# Mutating a nanobody against PhoU

The target was the phosphate signaling complex protein PhoU from an unclassified Salinisphaera.

Target sequence: MAQNHTFKGFDEALDSLRADIRGMGEKALVAVDAAVAALAAHDRAGAEAVIAGDRDIDLMQFGVDDALLHALTEHAAVAGDLREILVAGRMAADLERIGDHAGSIAKRVLLLRGPLEPASLFQIRRLYDRARELLTGVMAAYVRRDSEAARELWASDAALDGLYRQLFESLMDDRHAGGHDATVATHLMFVAKSVERIGDHATNIAEEIVFLTTGERVTDPRPKQDLVGHRR

Starting nanobody, numbered sequentially: EVQLVESGGGLVQPGGSLRLSCAASGGTSSTNQMGWFRQAPGKEREFVAAIDLSDGYSAYADSVKGRFTISADNSKNTAYLQMNSLKPEDTAVYYCAKFRNYRFSDWGQGTLVTVSS

This is the structural model for those sequences.
Amino acid sequence: MAQNHTFKGFDEALDSLRADIRGMGEKALVAVDAAVAALAAHDRAGAEAVIAGDRDIDLMQFGVDDALLHALTEHAAVAGDLREILVAGRMAADLERIGDHAGSIAKRVLLLRGPLEPASLFQIRRLYDRARELLTGVMAAYVRRDSEAARELWASDAALDGLYRQLFESLMDDRHAGGHDATVATHLMFVAKSVERIGDHATNIAEEIVFLTTGERVTDPRPKQDLVGHRR
Amino acid sequence: EVQLVESGGGLVQPGGSLRLSCAASGGTSSTNQMGWFRQAPGKEREFVAAIDLSDGYSAYADSVKGRFTISADNSKNTAYLQMNSLKPEDTAVYYCAKFRNYRFSDWGQGTLVTVSS
């Protein structure tokens, strides 16, 4: 008699988790976009709004954590459901960290004495556009359960990492030379790091989507080298 | 020292098009990034567009997105700005610039664009 109600309650819990993850993704993307827009315009009020709004994403994560605990303690889960519950928890954590990094970018707006020069903004926009593409892509892949899209997004992280390293080394060289731009270079390094971290968390989400949809983990790309000199 | 020479400015009616060119010469190249800026009378110089020739990445000011296109011909060491659907608000002196040491440090002399009936 009540077994149908019990199964329906679990399906509703999973549907609610999926909606919460989508909502967190939307809020994280809004926060990232608003932080970079505030940086570009030197908009202190916009930056303060991003910082204040970070708590909303934190609260959503706590709600997901409570829902995960409830689902695990109230229902017998099969292997596929366990994967989704685990993935939801990990995705919520990554999305909250993306929100934290958006807040860190916004804090730099408050520390800058004036607007960034267009050359500096151009470098940050390159990183931001790439990280944003990753974040929007993984959220779309999550909604569609698209493992092939998730694999492609995971593989493309090397491009963002390369852009970040190039910018970081260039900013370190500028600081070494000294001069009036050393403080700005320091702020740019922190902004660039925050954007790169957003991309890293989006890449983690891509890994979780592959696990969710296939049951397989993407492998660590650290191949063991043949010590005898043979190439594979 | 890098020298930048802009050309292609002129008088055009609203809704018209112009193509600006910026030829770079001299100096040792340290980056593959070039940009366009403009300055209307009585206003501050503003960013219009930039391109990285190494991978084709480009960015535009919001006021020109969808109307302007930046491109480059590496064999000629030249950047181009195609300006379509021109408005009176686009009237300005347009400057080409090249990135050096992660800032715009080399500037052309400018070319005047007038959008008027």

Every structure, gain, loss and neutral result below was computed rather than measured.

## 1. Y102W

Tyr102, in the binder's CDR3, rested against target Ser170 and hydrogen-bonded to it. The predicted call on Y102W: better, so this mutant became the template, the design that further mutations were built on and compared with.

Trp102 kept that bond and spread across target Ser120, Gln123, Ile124, Leu167, Leu171 and Leu188. It also bonded to the Leu167 backbone, while its own backbone bonded to Ser120 and His180. The larger ring probably helped by covering more of this partly hydrophobic helical surface.

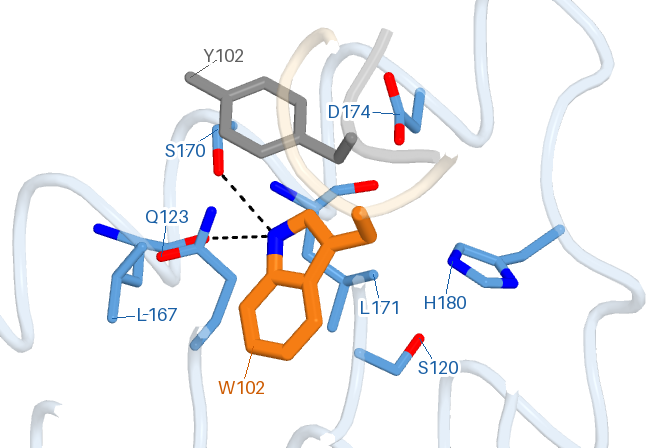
Y102W, with the old side chain gray, the new one orange and target residues blue, including Ser120, Leu167, Ser170 and Leu171. Dashes in these pictures mark polar contacts in a single prediction; the discussion ignores those that don't recur across predictions.

## 2. F99L, W102I and F104V

In CDR3, Phe99 lay against target Ala119 and Phe122, Trp102 covered the patch around Leu167, and Phe104 touched Pro118 and Ala119. Where these mutations were made, predicted affinity climbed, and all three were carried forward.

Leu99 kept the same partners, whereas Val104 only grazed Ala119. Ile102 retained the backbone bond to Ser120 but sat against target Asp174, Asp181 and Val184, and binder Arg103 gained a salt bridge to Asp181. Smaller side chains may have let the loop settle differently, though no single mutation could be credited.

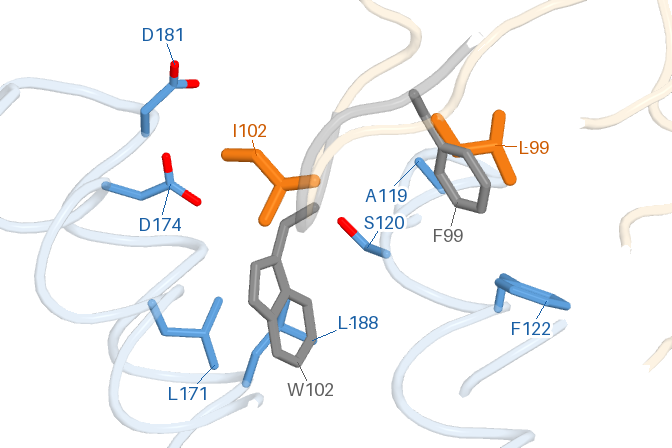
W102I and F99L beside target Ala119, Ser120, Phe122, Asp174 and Asp181.

## 3. L99F, I102Y and R103Q

Binder Leu99 touched target Ala119 and Phe122, Ile102 met Asp174, Asp181 and Val184, and Arg103 paired with Asp181. Upon this triple mutation, the complex was predicted to form less readily, and the template stood.

Phe99 found no new partners, Tyr102 lay against target Ser120 and Leu171, and Gln103 merely brushed Ala119. Losing the contacts around Asp181 was a plausible cost, but the three effects could not be separated.

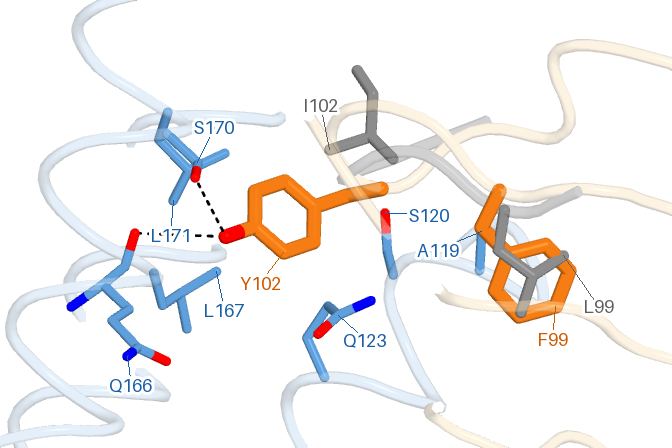
I102Y and L99F with target Ala119, Ser120, Gln123 and Leu171.

## 4. Q33Y, I102L and R103L

Gln33 in CDR1 touched target Phe122 and hydrogen-bonded to Gln123, while binder Ile102 and Arg103 held the area around Asp181. When these mutations were applied, contact with the target was expected to weaken sharply, and none was kept.

Tyr33 still reached Phe122 and Gln123, but binder Leu99 lost Phe122. Leu102 shifted toward target Leu167 and Leu171, and Leu103 traded the salt bridge for contact with Gly179 and His180. Crowding near Phe122, the lost link to Asp181, or both may have been responsible.

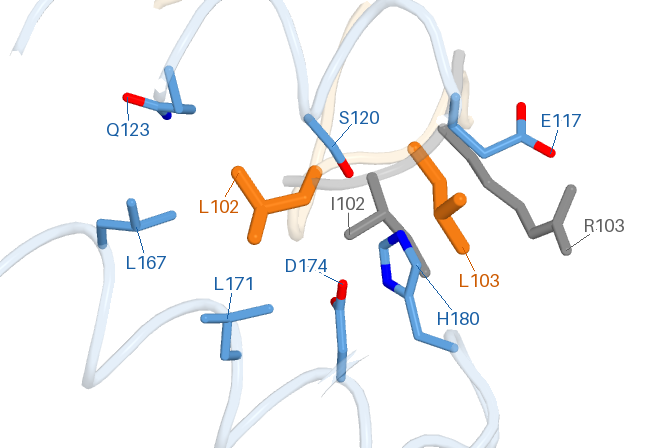
I102L and R103L with target Ser120, Leu167, Leu171, Asp174 and His180.

## 5. Y57D, S58T and I102L

Tyr57 in CDR2 lay across target Phe122, Arg126 and Asp129, hydrogen-bonding to Asp129 and the backbone of Arg125 and Arg126. Binder Ser58 had no lasting contact, and Ile102 sat by target Asp181. Relative to the template, these mutations greatly weakened the predicted association, and they were dropped.

The mutant could not be placed reliably on the target, so its contacts were unknown. Y57D was a reasonable suspect, since it removed a well-seated ring and would have put a negative charge near Asp129.

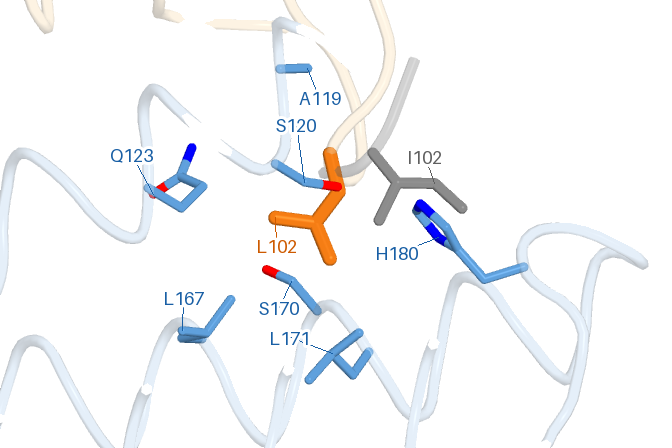
I102L with target Ala119, Ser120, Leu167, Ser170 and Leu171.

## 6. A59L

Ala59 in CDR2 touched target Phe122 and Arg125. In the A59L mutant, predicted recognition of the target improved over the template, and the mutation was kept.

Leu59 had the same partners, which its longer side chain probably covered more fully. In CDR3, Asn101 also gained hydrogen bonds to target Ser120 and Ser170 and contact with Leu171, so some of the benefit may have been indirect.

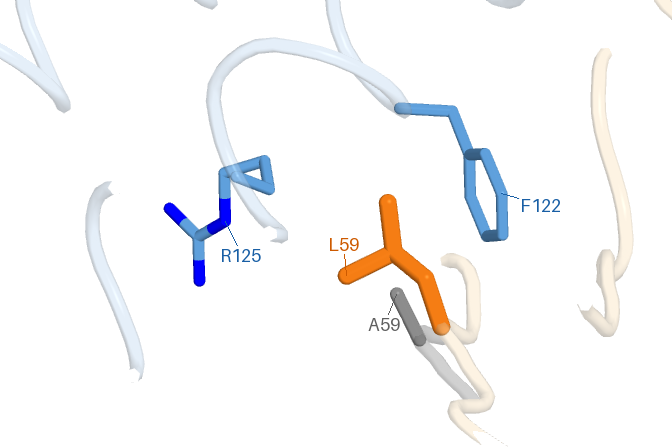
A59L beside target Phe122 and Arg125.

## 7. S30Q and R100G

Ser30 in CDR1 made no consistent contact, while Arg100 in CDR3 formed a salt bridge with target Asp174. The computed call on S30Q with R100G: better, and both joined the template.

Gln30 now hydrogen-bonded to Asp174, and the Gly100 backbone bonded to target Gln123. Binder Tyr57 added packing against Arg125, and Arg103 gained a salt bridge to target Glu117. Glutamine may have taken over at Asp174 while glycine let the loop adjust, but neither was tested alone.

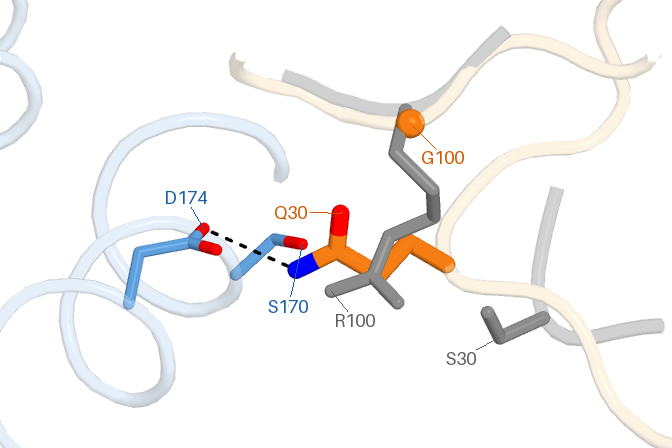
R100G and S30Q with target Ser170 and Asp174.

## 8. A50W

Ala50 in CDR2 sat against target Phe122. Where A50W was made, modelled affinity fell steeply, so alanine stayed.

Trp50 reached Ala119 as well as Phe122, but its binder neighbours lost out: Phe47 left target Pro118, Asp52 left Phe122, and Tyr57 lost its bond to the Arg125 backbone. The bulky indole probably wedged apart an already snug region.

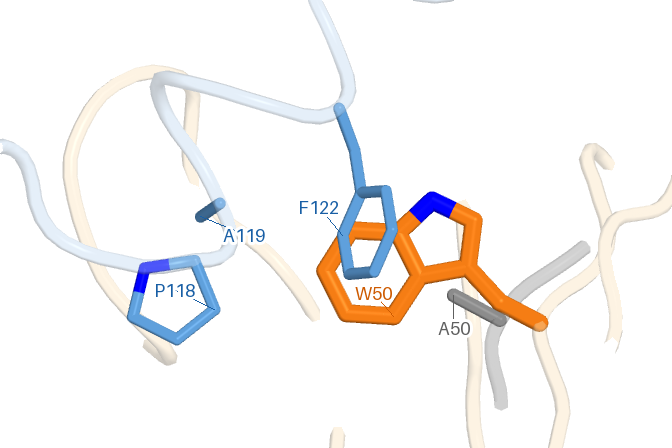
A50W with target Pro118, Ala119 and Phe122.

## 9. R103W

Binder Arg103 formed salt bridges with target Glu117 and Asp181. Upon R103W, the complex was predicted to form about as readily, and the template kept its arginine.

Trp103 lay against target Glu117 and His180 and hydrogen-bonded to Asp181, while binder Asn101 lost its backbone bond to Ser120. The new contacts apparently offset the losses, suggesting that a positive charge was not essential here.

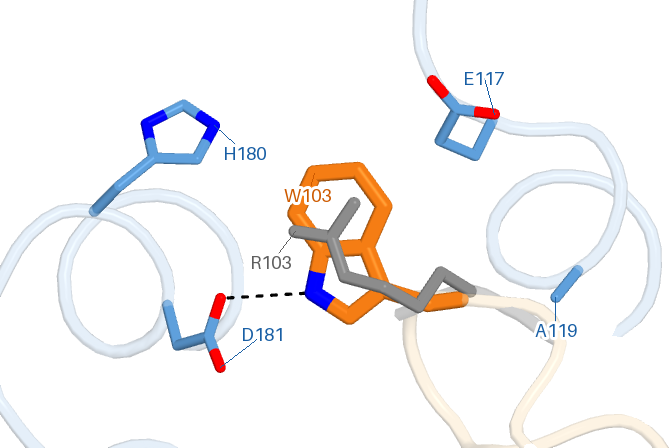
R103W with target Glu117, Ala119, His180 and Asp181.

## 10. L59E

Binder Leu59 rested on target Phe122 and Arg125. When L59E was applied, binding was expected to persist almost unchanged, and leucine was retained.

Glu59 touched the same residues without forming a salt bridge to Arg125, and binder Tyr57 lost its hydrogen bond to Asp129. Glutamate's methylene groups may have stood in for leucine, implying that reach mattered more than overall hydrophobicity.

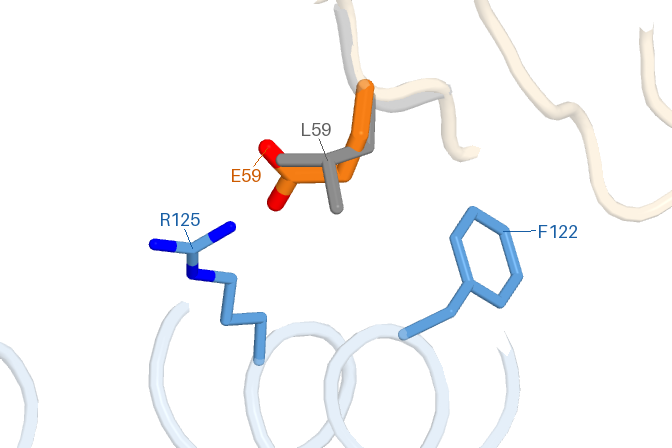
L59E beside target Phe122 and Arg125.

## 11. I51V

Ile51 in CDR2 only skimmed target Phe122. Relative to the template, I51V did not appreciably alter the predicted association, and it was not adopted.

Val51 was just as peripheral, so trimming one carbon probably removed little that the target touched.

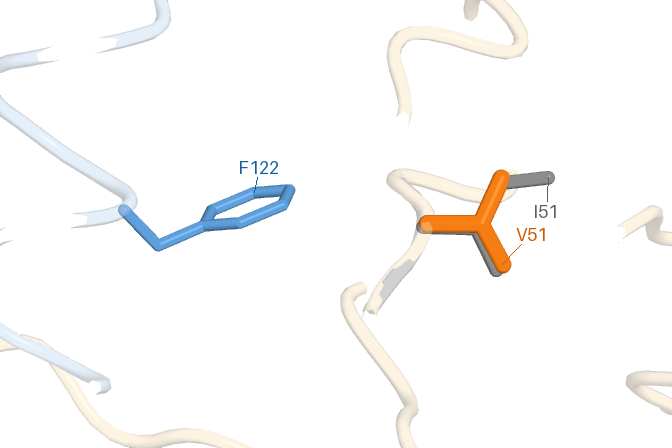
I51V near target Phe122.

## 12. S54N and I102L

Ser54 in CDR2 grazed target Arg126, while binder Ile102 lay against Asp174, Val184 and Ala185. In this mutant, predicted recognition roughly equalled that of the template, which remained in place.

Asn54 found no stable partner. Leu102 kept the backbone bond to target Ser120 and touched Asp174, Asp181 and Ala185, apparently doing much the same job as isoleucine. That hinted that the other mutations caused the large losses in mutants 4 and 5, although those had an earlier template.

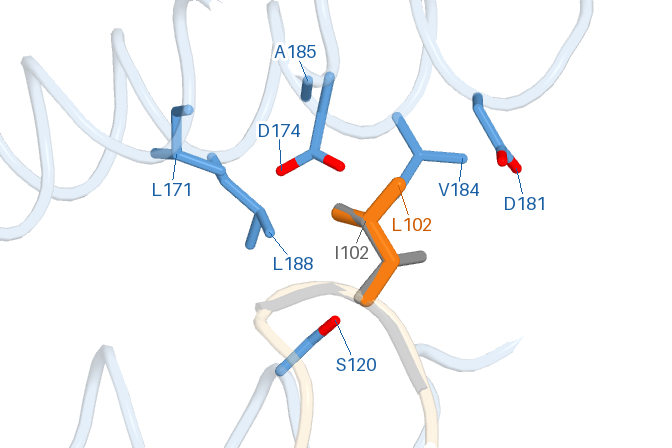
I102L with target Ser120, Asp174, Asp181, Val184 and Ala185.

## 13. D55Y and L99D

Asp55 in CDR2 formed a salt bridge with target Arg126, and Leu99 in CDR3 covered Ala119 and Phe122. The predicted call on this pair: far worse, and both were discarded.

No dependable binding pose emerged, leaving only chemistry to reason from. Tyrosine could not replace the charge pairing, and aspartate would have been costly to bury against a nonpolar patch, so either could have done the damage.

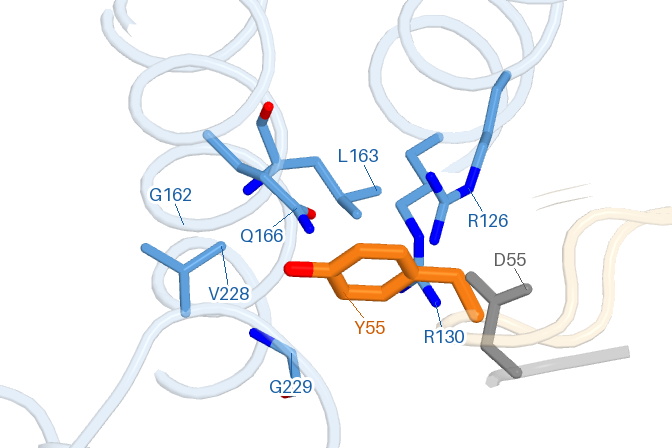
D55Y, with the mutant laid onto the template's pose, near target Arg126, Arg130, Leu163 and Gln166.

## 14. S54Q, Y57T and G100Q

Binder Ser54 brushed target Arg126, Tyr57 spanned Phe122, Arg125, Arg126 and Asp129, and the Gly100 backbone bonded to Gln123. Where these mutations were made, computed affinity dropped heavily, and the template was unchanged.

Thr57 reached only Arg126, and neither new glutamine held a contact. Binder Gln30 and Asn101 also lost bonds to target Asp174 and Ser120, respectively. Both mutants lacking Tyr57 fared badly, which pointed to that ring, though replacing Gly100 may also have disturbed CDR3.

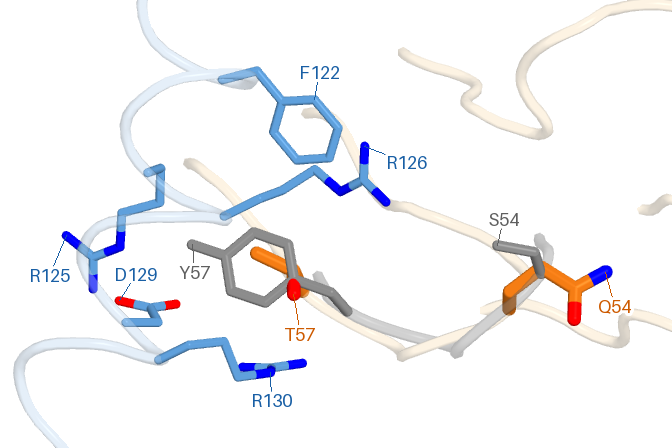
Y57T and S54Q with target Phe122, Arg125, Arg126, Asp129 and Arg130.

## What this target wanted from a binder

The best design was mutant 7, predicted to bind far better than the start, with a confidently modelled interface. It carried S30Q, A59L, F99L, R100G, Y102I and F104V.

Final sequence: EVQLVESGGGLVQPGGSLRLSCAASGGTSQTNQMGWFRQAPGKEREFVAAIDLSDGYSLYADSVKGRFTISADNSKNTAYLQMNSLKPEDTAVYYCAKLGNIRVSDWGQGTLVTVSS

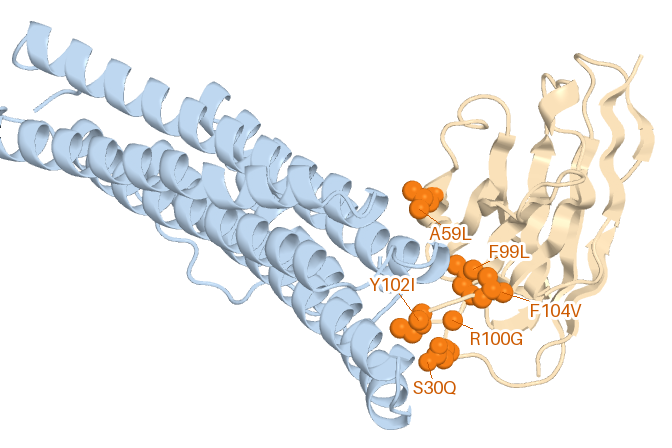
The final complex, with the target pale blue, the binder pale orange and side chains that differ from the start as orange spheres.

The predictions favored a close fit around target Phe122: a small residue at binder position 50, a longer one such as leucine or glutamate at 59, and probably Gln33, aromatic Tyr57 and nonpolar Leu99. Alongside these, framework Phe37 and Phe47 covered target Pro118, and binder Asp52 and Asp55 paired with Arg126.

In CDR3, they favored Gly100 together with Gln30 in CDR1, isoleucine or leucine at 102, and a residue at 103 able to bond to target Asp181, whether arginine or tryptophan. Binder positions 51 and 54 tolerated conservative changes.

The clearest thing to avoid was bulk at position 50. Removing Tyr57, burying a charge at 99 and giving up the links to target Arg126 or Asp181 also looked unfavorable, though each was seen only alongside other mutations.